Interface mutations in a nanobody designed against a HicB family antitoxin

The target is a HicB family antitoxin, or possibly one domain of it, from a type II toxin-antitoxin system of Acidobacteriota. The site spans strands bearing both hydrophobic and polar side chains, a charged loop and neighbouring helices.

Target sequence: MKFEGRVWKERGTRHWLVEVPILDVMTQGSTKADAFRMIADAIEELVGRKGFKVSVYPRGDGSFTVGSDRESEWIALMLRRQREAHHLTLAEVARRLGQKSPNAYARYEQGRSRPTVAKLEELLKAIDPGLEPVLKIA

Starting nanobody: QVQLVESGGGLVQAGGSLRLSCVVSGSVSDSDNMGWYRQAPGKQRELVAAIFSDGETYYVDSVKGRFTISKDNAKKTVYLQMNSLKPEDTADYFCNLFSFARYGARVWGQGTQVTVSS

Folding the sequences together gives this model.
């Protein structure tokens, strides 16, 4: 599973801007290559686990994708960032899911449970009820 | 830990002006870059303007020539001067650190609402 990002710079400026919107992460670099390194480093720091690596796949049109081979932690990061961007606690998400305890939801953000596609949609809609997930095959 | 408090929003007629303020508190360096963002109903939050530690600025095309970002390091305050306002500028406006990885997850304040009537 990979997430989309964009990288851009205005003509005549020094800073390359880079973001991965689903992870609510943005940074900058002095070159395009530096911006890619900076966004990977920022995501790795958000995860904070030894040996977790982020790969960047440029497309040449100001877009790129990011991925990790540690899928459970990768999905966990995305869920956490989405919940935090919506100013929700673990308990609030668990309540929206009809769960008696926040522990069942919390396992997904800890990378201890891998959601099915149907479960992932349910979790994302609990965070943002207006969200319409779409599948894109690159 | 960083806290951000936005203010200065309100209702204004098209063609009018507003000045937004963002007071930053906590452990923030003069080398930190700052951004103003906006989110209209049903849309994703977008970067509107940024000010970098070297003094360079960035503006999204839709606000160039109308909006000016500035900062006062002594007051730990970032400003967004908004002139020639249009109804499409209607949104909640937020400030935040631009490159925030060393402070952990990005923390959003409550924002300040700007409504531009035609």
């Amino acid at each position: 599973m990979k997430f989309e990002g964009r990288v851009w710079k205005e003509r005549g400026t020094r800073h390359w801007l880079v973001e991965v919107p689903i992870l609510d992460v943005m940074t900058q670099g002095s070159t395009k290559a530096d911006a890619f390194r900076m966004i990977a480093d920022a995501i790795e720091e958000l995860v904070g686990r030894k040996g977790f690596k982020v790969s960047v796949y440029p497309r040449g049109d100001g877009s790129f994708t990011v991925g990790s081979d540690r899928e459970s932690e990768w999905i966990a990061l995305m869920l956490r960032r989405q919940r935090e961007a919506h100013h929700l606690t673990l308990a609030e998400v668990a309540r929206r899911l009809g769960q008696k305890s926040p522990n069942a939801y919390a396992r997904y953000e800890q990378g201890r449970s891998r959601p099915t596609v149907a479960k992932l949609e349910e979790l994302l809609k609990a965070i943002d009820p207006g969200l319409e997930p779409v599948l894109k095959i690159a | 830990q960083v806290q951000l408090v936005e203010s200065g929003g309100g209702l204004v007629q098209a063609g009018g002006s507003l000045r937004l303020s963002c007071v930053v508190s906590g452990s923030v360096s003069d080398s930190d870059n700052m951004g103003w963002y906006r989110q209209a109903p049903g849309k994703q939050r977008e970067l509107v303007a940024a000010i970098f530690s070297d003094g360079e600025t960035y503006y999204v095309d839709s606000v160039k020539g109308r909006f000016t970002i500035s900062k006062d390091n002594a007051k730990k305050t970032v400003y967004l001067q908004m002139n020639s306002l249009k109804p499409e500028d209607t949104a909640d406006y937020f400030c935040n650190l631009f490159s925030f990885a060393r402070y952990g997850a990005r923390v959003w304040g409550q924002g300040t609402q700007v409504t531009v009537s035609s």

All structures and outcomes described here are computed predictions, not laboratory measurements. Residues are numbered sequentially along each chain, without an antibody numbering scheme. Each variant mutates the incumbent, the best nanobody so far; mutated residues belong to the binder and their contact partners to the target.

1. D54A/Y59I/S99A replaces Asp54 in CDR2, which forms a salt bridge with Arg14 and a hydrogen bond with His15. Tyr59 only grazes Glu10, and Ser99 in CDR3 brushes Met26 and Thr27. Predicted affinity falls sharply. No reliable pose emerges, although losing the charge pair is a plausible cost.

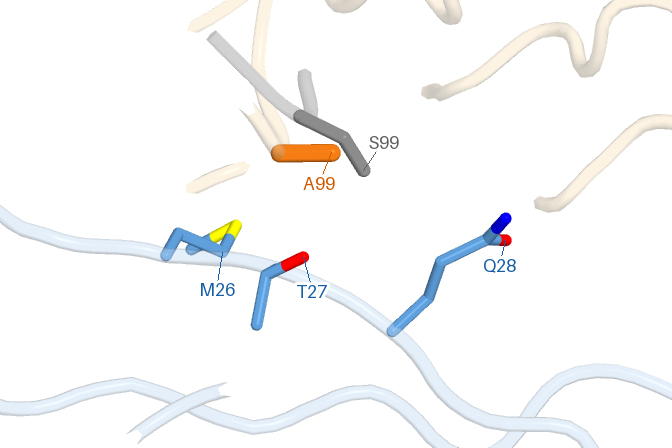
S99A is overlaid on the incumbent's pose, with the old side chain gray, the new one orange, and target Met26, Thr27 and Gln28 blue. In every panel, a dashed line is a polar contact in that particular model; the description keeps to bonds found in a majority of the models.

2. F52H/Y59G/A101G/R102Y alters CDR2's Phe52, which lies against His15, Leu17 and Gln28, and CDR3's Ala101, which rests on Ala42. Tyr59 and Arg102 skim Glu10 and Glu45, respectively. The variant underperforms badly in silico. Its placement is uncertain; histidine may be too polar for Leu17, and the glycines may loosen the backbone.

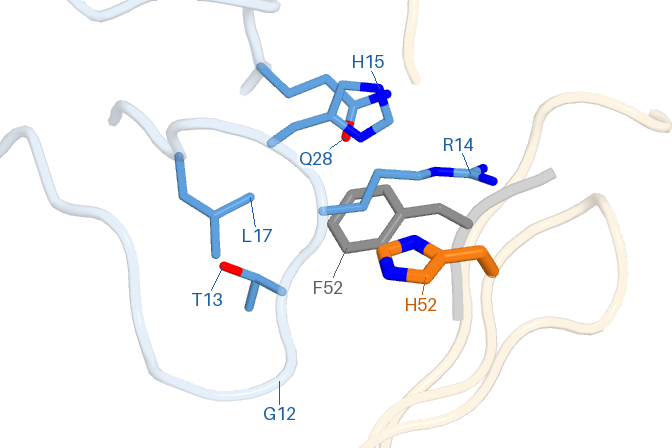
F52H is shown beside target His15, Leu17 and Gln28.

3. F52W/Y58H/A101E/G104L changes Phe52 and Ala101 again, along with Tyr58, which covers Trp8, Glu10 and Leu17, and Gly104, which just reaches Leu46. Predicted affinity is much lower. New contacts cannot be assigned, but added bulk or poorer hydrophobic cover could contribute.

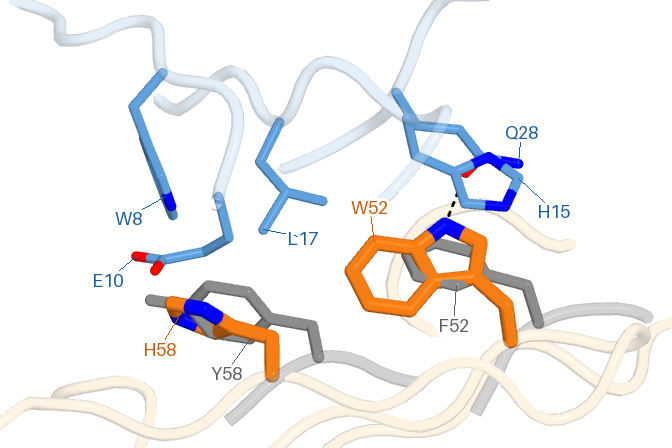
F52W and Y58H appear with target Trp8, Glu10, His15, Leu17 and Gln28.

4. F52Q/D54Q/E56Q/A101H replaces the Phe52 ring over Leu17, Ala101 beside Ala42, and Asp54 and Glu56, both paired with Arg14. The combination is predicted to weaken binding greatly. The geometry is unresolved, though neutral glutamines cannot reproduce those salt bridges.

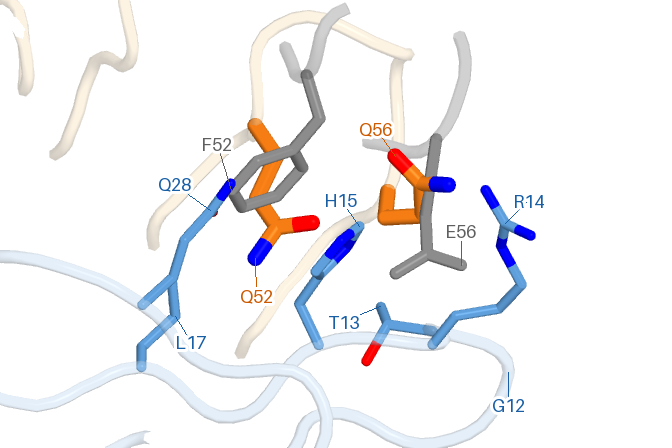
E56Q and F52Q are drawn near target Arg14, His15 and Leu17.

5. D54Q/Y58F/F100L affects Asp54 at Arg14 and His15, Tyr58 on the Trp8 patch, and Phe100 against Val25. Predicted affinity falls steeply. With no dependable pose, the lost Asp54 charge is only a suspect.

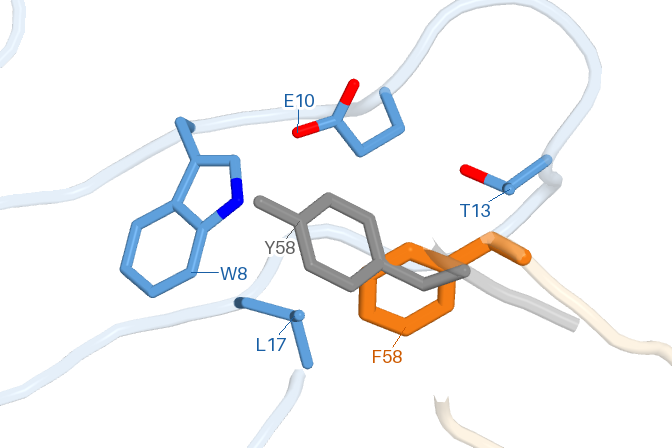
Y58F is shown with target Trp8, Glu10 and Leu17.

6. N33Q/F52Q/A105W exchanges Phe52 over Leu17 and two marginal residues, CDR1's Asn33 near Gln28 and CDR3's Ala105 near Arg81 and Glu84. Predicted affinity is far lower. The binder cannot be placed reliably; glutamine may cover Leu17 less well than a ring does.

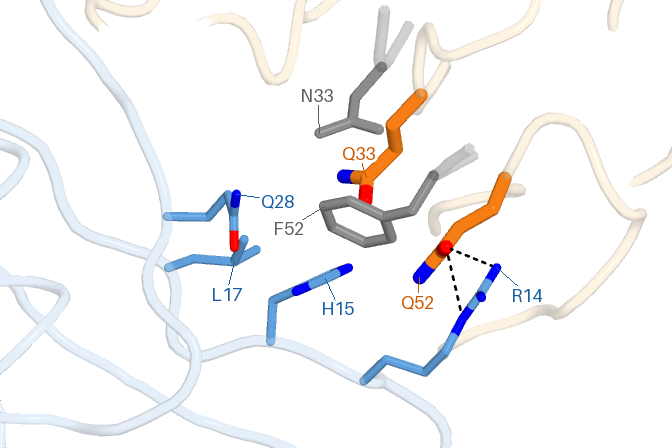
F52Q and N33Q appear beside target His15, Leu17 and Gln28.

7. F52I/E56Y/S99G changes Phe52 at Leu17, Glu56 along Thr13, Arg14 and His15, and Ser99 at the edge of Met26. The variant underperforms in silico. Its contacts are uncertain, but it gives up both a well-seated ring and an acidic partner for Arg14, either of which may matter.

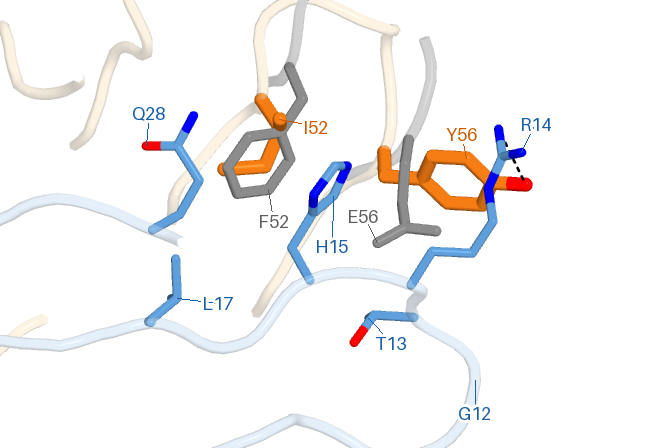
E56Y and F52I are drawn with target Thr13, Arg14, His15 and Leu17.

8. N33D/A101L/A105I/R106M replaces Arg106, which forms a salt bridge with Asp24, together with Ala101 on Ala42 and the lightly engaged Asn33 and Ala105. Predicted affinity falls a long way, and the starting design remains the incumbent. No trustworthy pose is available to explain the loss.

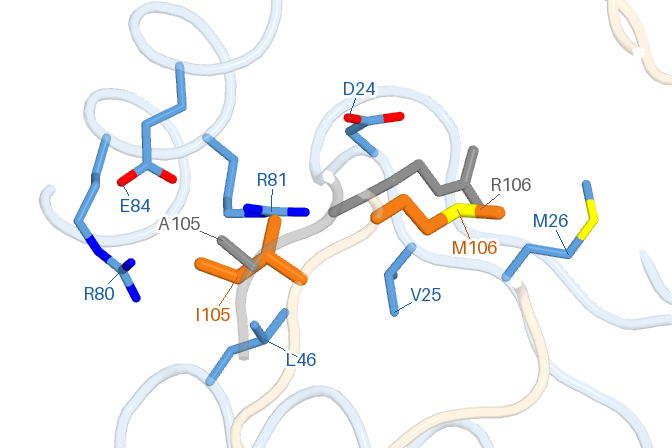
R106M and A105I are overlaid on the incumbent's pose near target Asp24, Met26, Leu46 and Arg81.

9. F98W/R102T/A105I lies within CDR3, where Phe98 contacts Leu17, Met26 and Gln28, Arg102 skims Glu45, and Ala105 skims Arg81 and Glu84. Predicted affinity rises sharply, and the variant becomes the incumbent. In a shifted pose, Trp98 rests on Met26 and hydrogen-bonds to Gln28, Ile105 meets Leu46 and Arg81, and Thr102 grazes Leu46. Binder Tyr103 settles against Glu45 and Leu46, and binder Lys64 bonds to the Arg11 backbone, while binder Leu47, Ala101 and Trp108 release Met26, Ala42 and His87, respectively. The indole's hydrogen bond and fuller helix packing probably help, though no mutation is isolated.

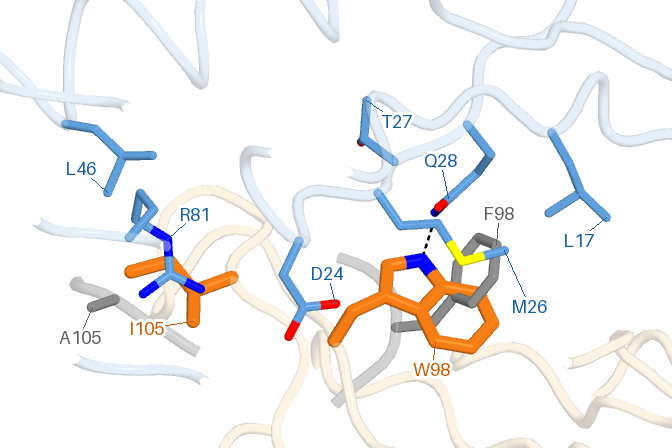
F98W and A105I are shown with target Met26, Gln28, Leu46 and Arg81.

10. Y103R replaces the CDR3 tyrosine lying against Glu45 and Leu46. Predicted affinity is lower. Arginine reaches the same residues without forming a salt bridge, and binder Glu56 gains a hydrogen bond to the His15 backbone. A flat ring probably fits this helical surface better than a flexible, charged chain.

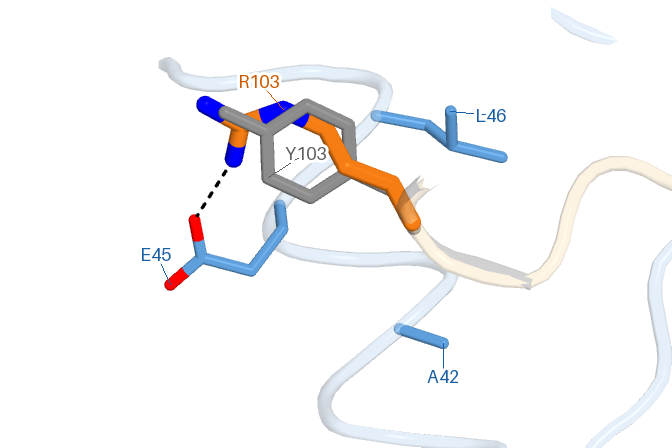
Y103R appears beside target Ala42, Glu45 and Leu46.

11. N33Q/E56Q/T102W/G104Y changes Glu56, paired with Arg14, and Gly104, whose backbone hydrogen-bonds to that of Met26. Asn33 and Thr102 lightly touch Gln28 and Leu46, respectively. The set is predicted to weaken binding severely. No pose is convincing; tyrosine may crowd the close backbone approach that glycine permits.

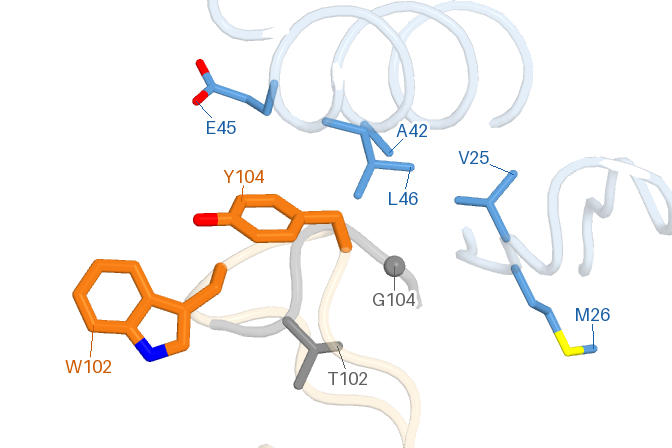
G104Y and T102W are drawn near target Val25, Met26 and Leu46.

12. N33F/W98I/F100W/Y103F alters Asn33 near Gln28, Trp98 at Met26 and Gln28, Phe100 now against Met38, and Tyr103 on Glu45 and Leu46. The variant underperforms heavily in silico. Its arrangement is unresolved, although isoleucine cannot supply the indole's hydrogen bond.

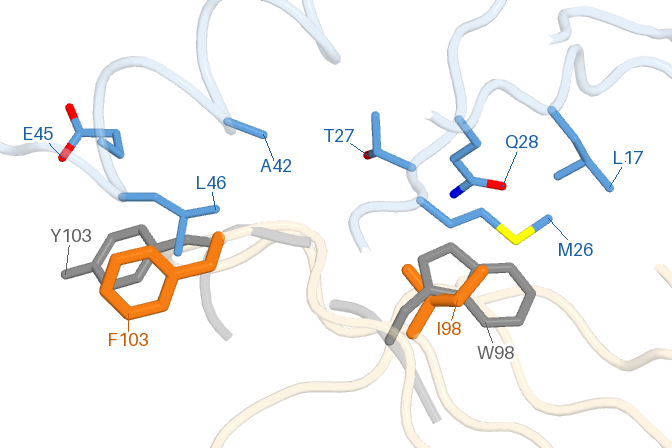
Y103F and W98I are shown with target Met26, Gln28, Glu45 and Leu46.

13. N33G/F52Y/Y59R/Y103A replaces Asn33 and Tyr59, on the fringes of Gln28 and Glu10, plus Phe52 over Leu17 and Tyr103 on Glu45 and Leu46. Predicted affinity is far lower. Tyr52 keeps the ring's contacts, the Arg59 backbone bonds to Glu10, and binder Phe100 reaches Gln28. However, Gly33 makes no lasting contact, Ala103 loses Leu46, and binder Gly104 and Ile105 lose their links to Met26 and Arg81, respectively. Shortening residue 103 may unseat this stretch of CDR3.

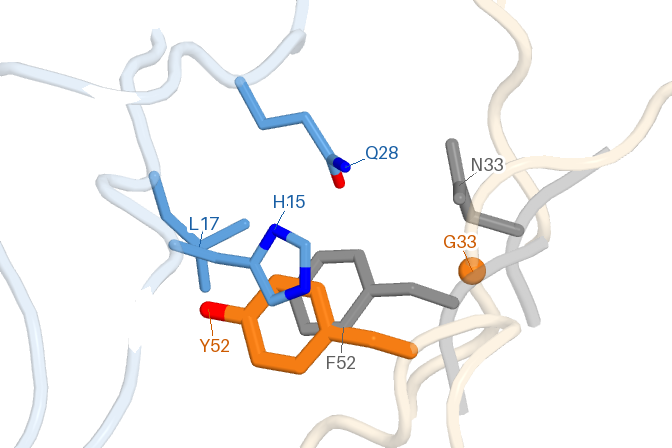
F52Y and N33G appear with target His15, Leu17 and Gln28.

14. N33D/E56K/T57S/R106K changes Asn33 near Gln28, Glu56 at Arg14, and Thr57 near Thr13. Arg106 now forms salt bridges with Glu19 and Asp24, pairs with the Asp24 backbone and leans on Met26. Predicted affinity falls sharply. The pose is unreliable, but repulsion between Lys56 and target Arg14 is a plausible contributor.

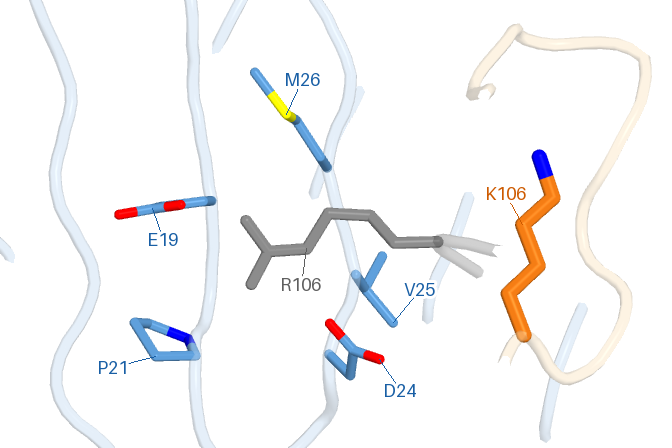
R106K is overlaid on the incumbent's pose beside target Glu19, Asp24 and Met26.

15. R106Q neutralizes the same arginine, the partner of Glu19 and Asp24. Predicted affinity is higher, and the mutation is carried forward. Gln106 keeps the backbone hydrogen bond and lies along Asp24, Val25 and Met26. In the binder framework, Arg45 gains a salt bridge with Asp24, and the Asp61 backbone bonds to Glu10. Close fit may thus matter more than charge at position 106, particularly when another arginine serves Asp24.

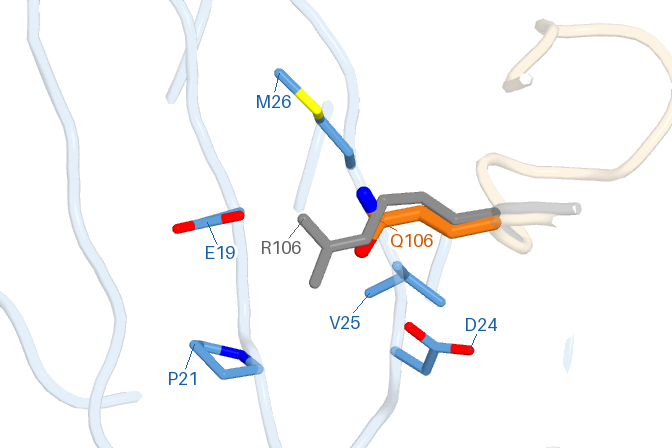
R106Q is drawn with target Glu19, Asp24, Val25 and Met26.

16. E56D/T57H/Y58F/F100S alters Glu56, which contacts Arg14 and His15, and Tyr58, which covers Trp8, Glu10 and Leu17 and hydrogen-bonds to Trp8. Thr57 brushes Thr13, and Phe100 now only grazes Met38. The variant outperforms the incumbent in silico and replaces it. Asp56 retains the glutamate's contacts, and both it and the His57 backbone hydrogen-bond to Thr13. Phe58 covers the same patch without a hydroxyl, while Ser100 has no stable partner. Binder Asp54 regains its salt bridge with Arg14, and binder Asp61 loses its bond to Glu10. A closer fit of CDR2 to the loop may explain the gain, though the contributions cannot be separated.

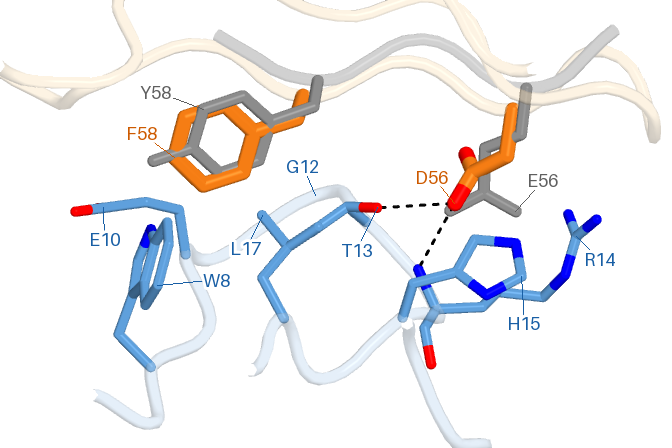
E56D and Y58F are shown with target Trp8, Thr13, Arg14 and Leu17.

The best design overall is variant 16, which carries E56D/T57H/Y58F/F98W/F100S/R102T/A105I/R106Q. Its predicted affinity is far higher than that of the start, and its interface is modelled with confidence.

Final nanobody: QVQLVESGGGLVQAGGSLRLSCVVSGSVSDSDNMGWYRQAPGKQRELVAAIFSDGDHFYVDSVKGRFTISKDNAKKTVYLQMNSLKPEDTADYFCNLWSSATYGIQVWGQGTQVTVSS

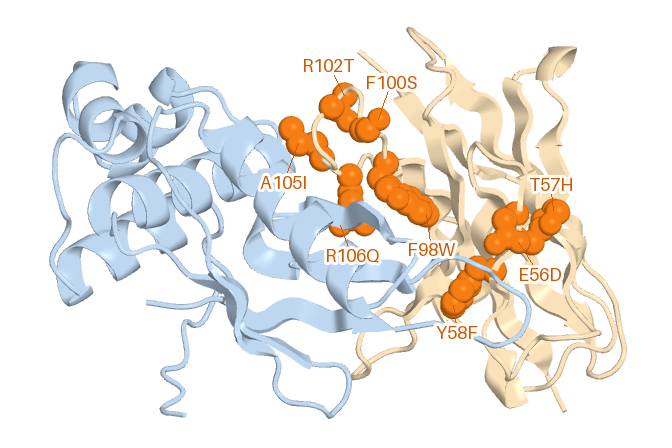
The final complex shows the target in pale blue and the binder in pale orange, with side chains that differ from the start as orange spheres.

In CDR2, the predictions favor phenylalanines at 52 and 58 over the target's Trp8, His15 and Leu17, and aspartates at 54 and 56 against the loop from Thr13 to His15. In CDR3, they favor tryptophan at 98 for Met26 and Gln28, with tyrosine at 103 and isoleucine at 105 around Leu46. Glycine at 104 and neutral glutamine at 106 pair with the target strand through their backbones. Framework Tyr37, Leu47, Lys64 and Trp108 add support, while position 100 can do without a ring.

The predictions disfavor arginine at 103. Less certainly, because these mutations come only in combinations, they argue against replacing Phe52, removing the acids at 54 or 56, shrinking residues 98 or 103, and enlarging Gly104.